Interviewer: The target is the DRBM domain-containing protein from Pisolithus, possibly just one domain of it.

Target sequence: MSRVDPIVALNNYLQSIGQLTALSWKDSRSGSPHSPVWSSVCKIYGREYGTGTGAQKHIARGNAAAQTLEALRNEAGGG

Starting nanobody, numbered sequentially: DVQLQASGGGSVQAGGSLRLSCVASQNVFLFMSMGWYRQVPGSQRERVALILLGKPFYAGSVEGRFTISRDNAKNSIYLQMNNLKPEDSAVYYCRAKRFGEYWGQGTQVTVSS

This is the structural model for those sequences.
């Protein structure tokens, strides 16, 4: 279990391959004021690579980043 | 749906060169990655070269000899294989990854000593 913020980890990975500037986000909020649900989409070159939800935006982004980072690392390492 | 068509295989003497091509039925910028894999009978398919978010990566055994490239206008990737060795003999497969993965049919490369 990593203690590093998934967003920081994703930023570091993209920087290591020279692609940090391709990263962007789409965030939205739904639900009631008493139970808001944030949804975030992690995009690279405008394409969706990960999604996440959470009670707060940083949680939703963190989950989207974790999914994105896993996909990139699997692709780079496993072939 | 995605179709990949690999071509350019053949027979060549050691030290020779070949150029493989892979044409996709969709724009290649849509994929997270595209690459070349090879397989000899009885072994697992191994990655030879990959373009991931525009950056090339190579297996150590081919670095300096093989070059992967992408031509977005032709929806294609290529593998330039120089200084070929008998151990490079294999069936070469093109692969693309977006959400799922897609494979072309193989093209045989045979390098004789």
């Amino acid at each position: 279990m990593s203690r590093v913020d998934p967003i920081v980890a994703l930023n570091n990975y993209l920087q290591s391959i020279g692609q940090l500037t391709a990263l962007s986000w789409k965030d939205s909020r739904s639900g009631s004021p008493h139970s808001p649900v944030w949804s975030s989409v992690c995009k690279i070159y405008g394409r969706e690579y990960g999604t996440g939800t959470g009670a707060q935006k940083h949680i939703a982004r963190g989950n989207a980043a974790a999914q994105t980072l896993e996909a990139l690392r699997n692709e780079a390492g496993g072939g | 749906d995605v179709q990949l068509q690999a071509s350019g295989g053949g027979s060549v003497q050691a030290g020779g060169s070949l150029r493989l091509s892979c044409v996709a039925s969709q724009n290649v910028f849509l994929f997270m990655s595209m690459g070349w894999y090879r397989q000899v009978p009885g072994s697992q398919r191994e990655r030879v070269a990959l373009i991931l978010l525009g950056k090339p990566f190579y297996a150590g055994s081919v670095e300096g000899r093989f070059t992967i490239s992408r031509d977005n206008a032709k929806n294609s990737i290529y593998l330039q294989m120089n200084n070929l060795k008998p151990e490079d003999s294999a069936v070469y497969y093109c692969r693309a990854k977006r959400f799922g993965e897609y494979w072309g049919q193989g093209t045989q490369v045979t390098v004789s000593s």

All structures and outcomes here are computed predictions, and none is measured.

The first step is F57M, at a binder CDR2 position with no stable target contact. Would the variant bind weaker or stronger than the start?

Designer: Stronger, by prediction, so it becomes the incumbent. Met57 rests against the target's Ala76, and binder Met32 gains contact with target Ala71. A flexible side chain probably reaches this helix more easily than a ring.

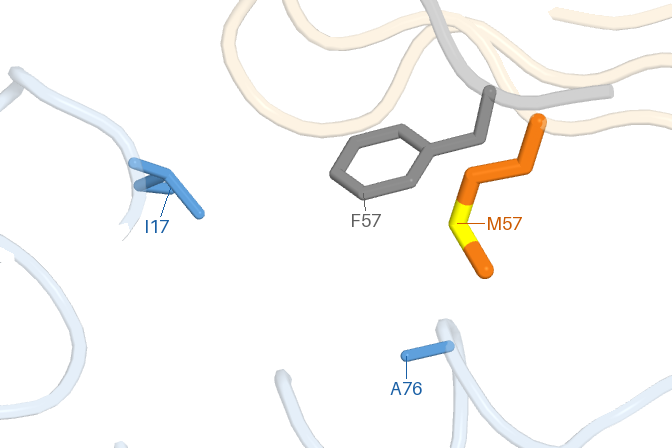
F57M is shown with target Ile17 and Ala76, with the old side chain gray, the new one orange and the target blue. Throughout, dashed lines are the polar contacts of just the one model drawn; the description keeps to bonds found in a majority of the models.

Interviewer: Next is F29L+M57F+R95E. Binder Phe29 touches target Tyr45, Met57 touches Ala76, and CDR3's Arg95 forms a salt bridge with Glu75. Does this compromise recognition?

Designer: Yes, severely in the prediction, and no reliable complex emerges. Placing glutamate opposite target Glu75 could turn attraction into repulsion, though the substitutions cannot be judged separately.

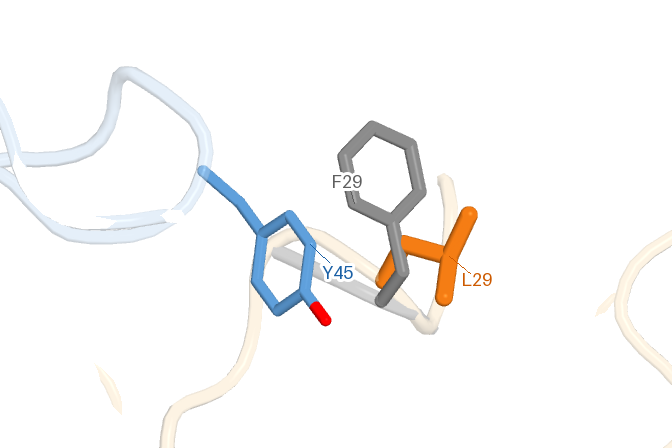
F29L is overlaid on the earlier pose, with target Tyr45.

Interviewer: Consider L30D+G54S+K97F. Binder Leu30 in CDR1 lies against target Arg47, Gly54 in CDR2 has no lasting contact, and Lys97 in CDR3 touches target Glu75. Is binding unchanged?

Designer: No, predicted binding goes up, and all three carry forward. Asp30 forms a salt bridge with target Arg47, Ser54 grazes Gln19 and Tyr45, and Phe97 stays against Glu75. The backbones of target Glu48 and binder Phe29 also gain hydrogen bonds, to binder Arg98 and target Arg47 respectively. Charge pairing is a plausible contributor, but no substitution is isolated.

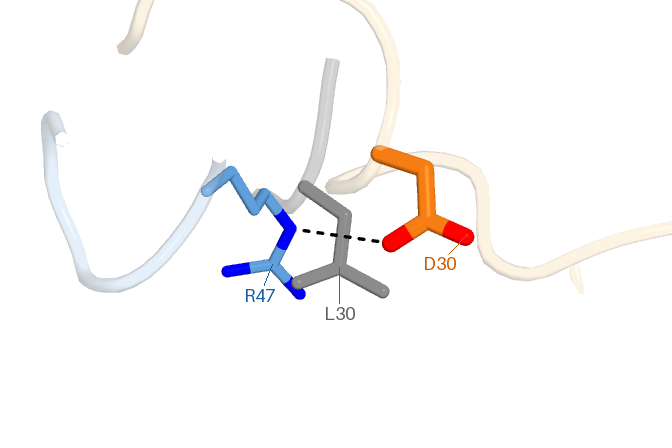
L30D is shown with target Arg47.

Interviewer: Take N27D+L53F+M57I. Binder Asn27 in CDR1 has no steady partner, Leu53 in CDR2 nestles among target Gln19, Ile44, Tyr49 and Leu72, and Met57 now only brushes Ala76. How does the interaction change?

Designer: The modelled interaction is greatly diminished. Asp27 finds no partner, Ile57 touches Ala76, and Phe53 trades Tyr49 for Tyr45. The hydrogen bonds just gained with target Arg47 and Glu48 disappear. The larger ring may shift the binder, though the other substitutions could also be responsible.

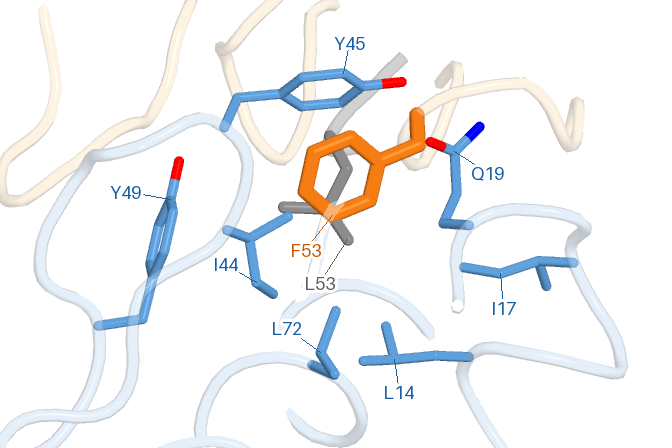
L53F is shown with target residues including Ile44, Tyr45, Tyr49 and Leu72.

Interviewer: With M32L, the binder changes a CDR1 methionine lying against target Tyr49, Ala71 and Leu72. Weaker or stronger than the incumbent?

Designer: Weaker, the prediction says. Leu32 keeps those neighbours, while binder Phe29 stops leaning on target Arg47. The contacts explain little, but branched leucine may fit less comfortably than flexible methionine.

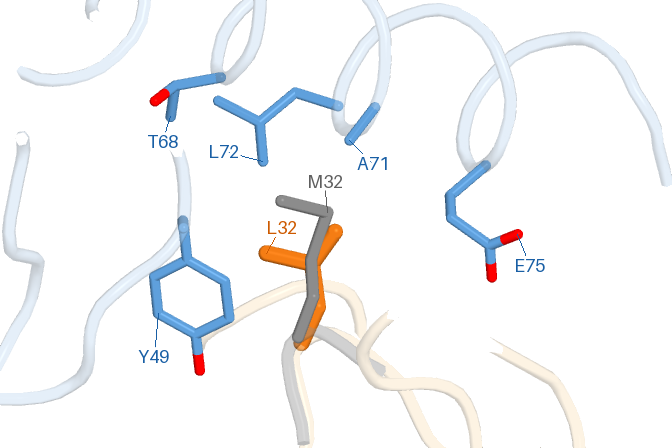
M32L is shown with target Tyr49, Thr68, Ala71, Leu72 and Glu75.

Interviewer: Now D30Q+L50E+K55R. Binder Asp30 pairs with target Arg47; in CDR2, Leu50 skims target Glu75, and Lys55 skims Ile17 and Gln19. Is recognition compromised?

Designer: Yes, predicted recognition suffers badly, with no trustworthy placement of the binder. Neutral Gln30 cannot form the salt bridge, and Glu50 would bring negative charge near target Glu75. Either could contribute.

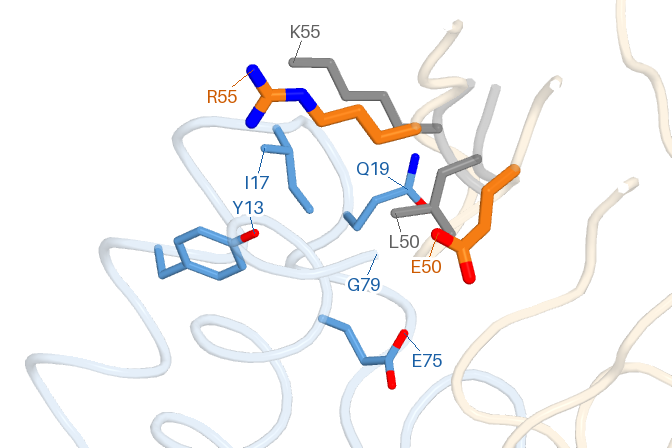
K55R and L50E are shown with target Tyr13, Ile17, Gln19, Glu75 and Gly79.

Interviewer: In F29Y+S33L+F97Y, binder Phe29 touches target Arg47 and makes a backbone hydrogen bond with it. Ser33 in CDR1 hydrogen-bonds to target Glu75, which Phe97 also touches. Does binding stay the same?

Designer: No, computed binding falls sharply, and the complex is unresolved. Leu33 adds bulk and removes the hydroxyl that suits Glu75. That is my main suspect, although the tyrosines are not cleared.

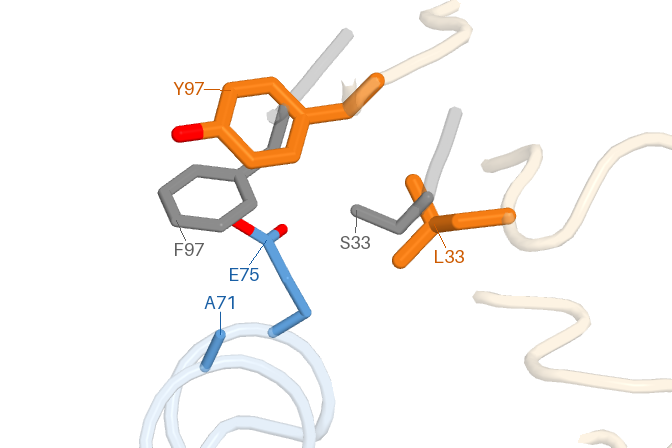
F97Y and S33L are shown with target Ala71 and Glu75.

Interviewer: What does N27E do to the interaction? Binder Asn27 has no persistent target contact.

Designer: The predicted interaction is much diminished, with no dependable binding arrangement. The contacts do not explain this. An effect on the shape of CDR1 is conceivable, but speculative.

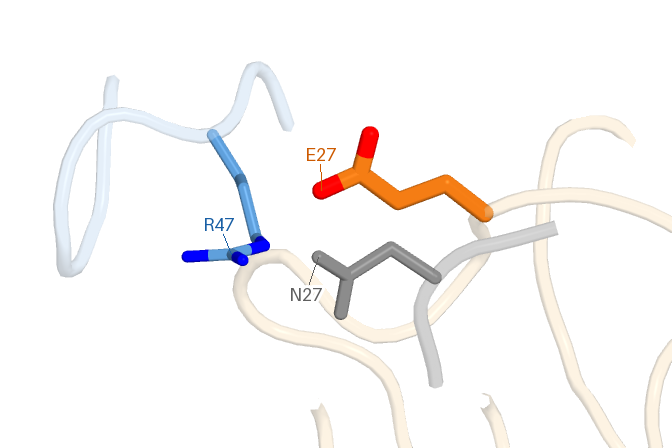
N27E is overlaid on the earlier pose, with target Arg47.

Interviewer: Then comes F29G+S33D+R95H. Binder Phe29 engages target Arg47, while Ser33 and Arg95 hold target Glu75. Weaker or stronger?

Designer: Much weaker, most likely, as the model settles on no convincing complex. Asp33 would face a like charge, histidine is shorter than arginine and mostly neutral, and glycine could loosen CDR1. Their shares are unknown.

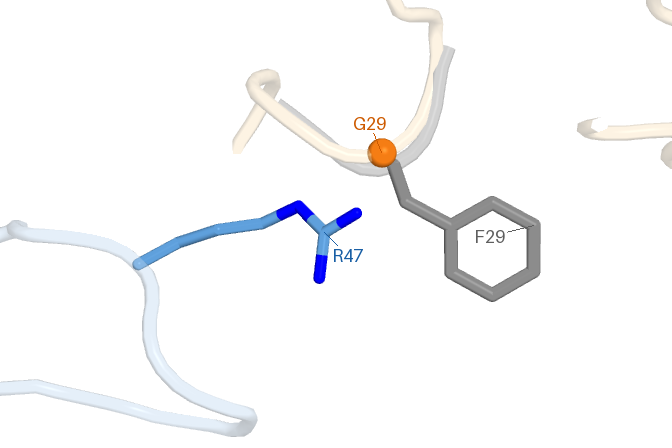
F29G is overlaid on the earlier pose, with target Arg47.

Interviewer: Does F29I+F31P+S54T compromise recognition? Binder Phe29 meets target Arg47, Phe31 in CDR1 has a backbone hydrogen bond with target Tyr49, and Ser54 lightly touches Gln19 and Tyr45.

Designer: Yes, heavily by prediction, and the binder's position becomes uncertain. Proline lacks a backbone NH and restricts loop shape, so it could disrupt the link to target Tyr49. It is not tested alone, however.

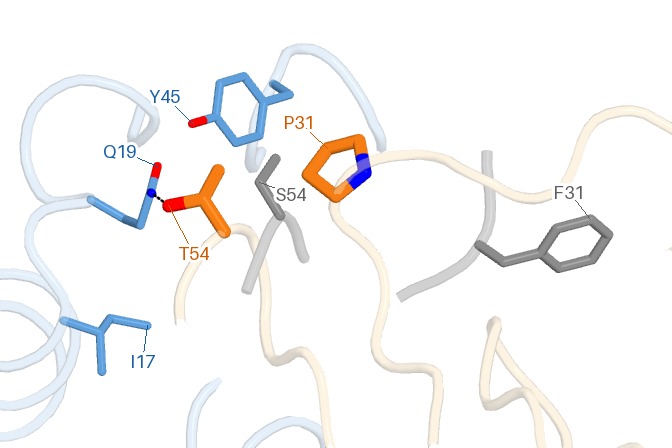
S54T and F31P are shown with target Ile17, Gln19 and Tyr45.

Interviewer: S33K replaces the binder serine that hydrogen-bonds to target Glu75. Does it leave binding unchanged?

Designer: No, expected binding drops steeply, without a credible bound structure. Lysine complements the charge of Glu75 but is probably too long for this spot. Together with the leucine and aspartate variants, this suggests a need for something small, polar and neutral.

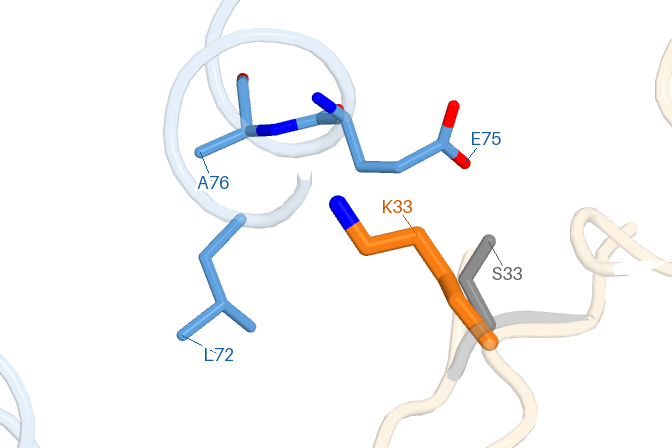
S33K is overlaid on the earlier pose, with target Leu72, Glu75 and Ala76.

Interviewer: How does M32W+F97N+F99I alter the interaction? Binder Met32 touches target Tyr49, Ala71 and Leu72; in CDR3, Phe97 touches Glu75 and Phe99 touches Tyr49.

Designer: It is greatly diminished in the prediction. Trp32 keeps only Tyr49, Ile99 has no stable contact, and binder Arg98 loses its hydrogen bond to target Glu48. Asn97 does hydrogen-bond to Glu75, but the lost nonpolar contact presumably outweighs that.

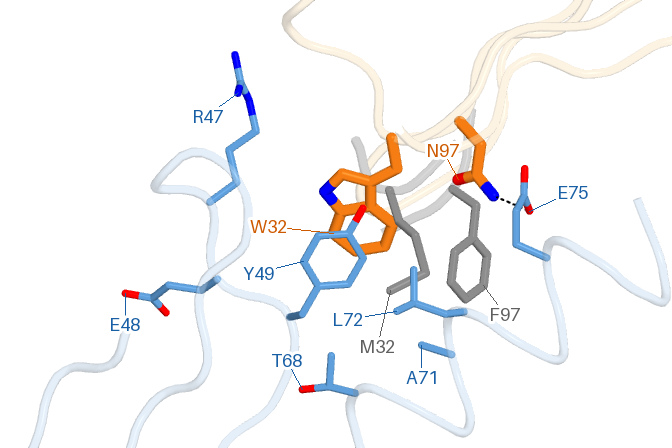
M32W and F97N are shown with target residues including Tyr49, Ala71, Leu72 and Glu75.

Interviewer: L53S changes the binder leucine surrounded by target Gln19, Ile44, Tyr49 and Leu72. Would it bind weaker or stronger?

Designer: Far weaker, by prediction, and no clear docking remains. Small, polar serine probably leaves this largely hydrophobic patch unfilled.

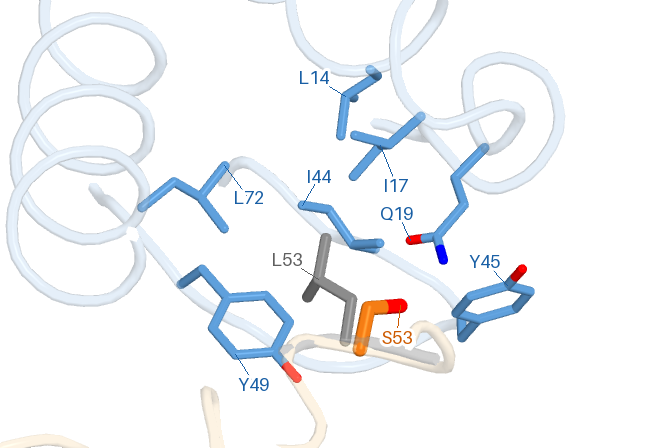
L53S is overlaid on the earlier pose, with target residues including Gln19, Ile44, Tyr49 and Leu72.

Interviewer: With F29E, the binder changes the phenylalanine that lies against target Arg47 and shares a backbone hydrogen bond with it. Is recognition compromised?

Designer: No, predicted recognition improves, making this the incumbent. Glu29 joins Asp30 in salt-bridging target Arg47. Binder Ser54 gains a hydrogen bond to target Gln19, and binder Arg98 meets target Tyr49. Opposite charge seems to serve this arginine better than a ring.

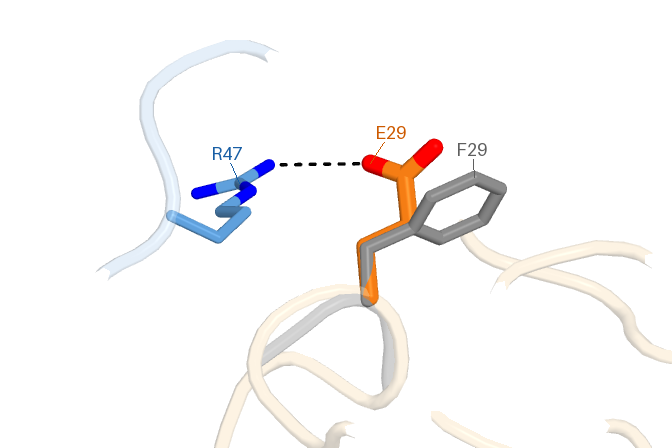
F29E is shown with target Arg47.

Interviewer: Does D30P leave binding unchanged? Binder Asp30 forms a salt bridge with target Arg47.

Designer: No, modelled binding goes down. Pro30 only grazes target Tyr49. Binder Ser54 loses its bond to Gln19, and Phe99 loses touch with target Glu48 and Thr51. Both the missing charge and a stiffer loop may matter.

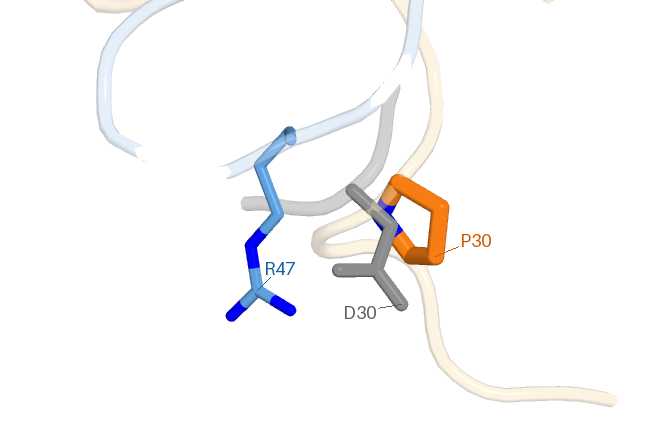
D30P is shown with target Arg47.

Interviewer: And how does M32Q affect the interaction? Binder Met32 sits against target Tyr49, Ala71 and Leu72.

Designer: The predicted interaction is drastically diminished, with no well-defined complex. Glutamine has similar length, but its polar amide probably suits this nonpolar surface poorly. Given the leucine result, both shape and hydrophobicity appear to count.

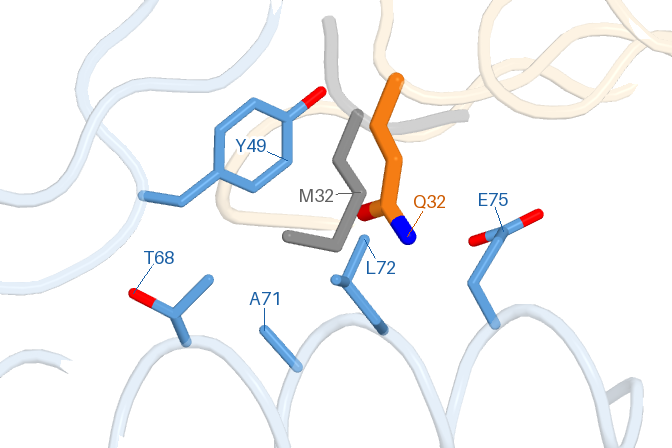
M32Q is shown with target Tyr49, Thr68, Ala71, Leu72 and Glu75.

Interviewer: Which design is best overall?

Designer: The one carrying F29E+L30D+G54S+F57M+K97F. It is predicted to bind far better than the start, with moderate confidence in its interface.

Final sequence: DVQLQASGGGSVQAGGSLRLSCVASQNVEDFMSMGWYRQVPGSQRERVALILLSKPMYAGSVEGRFTISRDNAKNSIYLQMNNLKPEDSAVYYCRAFRFGEYWGQGTQVTVSS

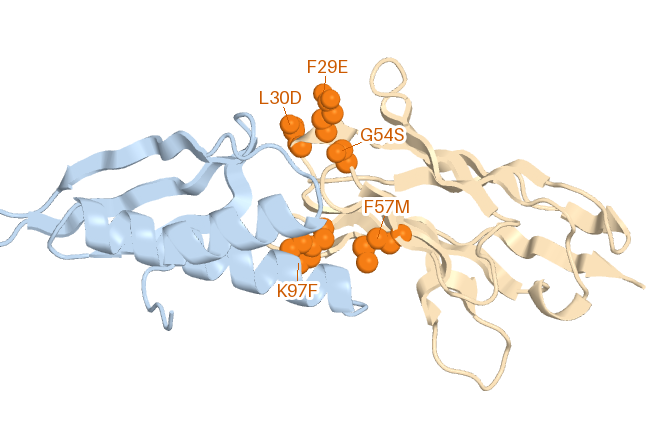
The final complex shows the target in pale blue, the binder in pale orange and the side chains that differ from the start as orange spheres.

Interviewer: What does this target want from a binder?

Designer: The predictions favor acidic side chains at binder positions 29 and 30, facing target Arg47. They favor Met32 and Leu53 on the nonpolar surface around target Tyr49 and Leu72, and Met57 beside Ala76.

Target Glu75 is held by the binder's small Ser33 and positive Arg95, with Phe97 alongside. The binder's own framework Arg47 hydrogen-bonds to the backbone of target Glu75 and Ala76. Along the target's strand, binder Phe31 makes a backbone hydrogen bond with Tyr49, Arg98 pairs with Glu48, and Phe99 covers Glu48 through Thr51, though these roles are not tested singly.

The predictions disfavor polar replacements at binder positions 32 and 53, leucine at 32, a long side chain at 33, proline at 30 and glutamate at 27. On evidence from combined substitutions only, they also argue against large rings at 32 or 53, proline at 31 and negative charge near target Glu75.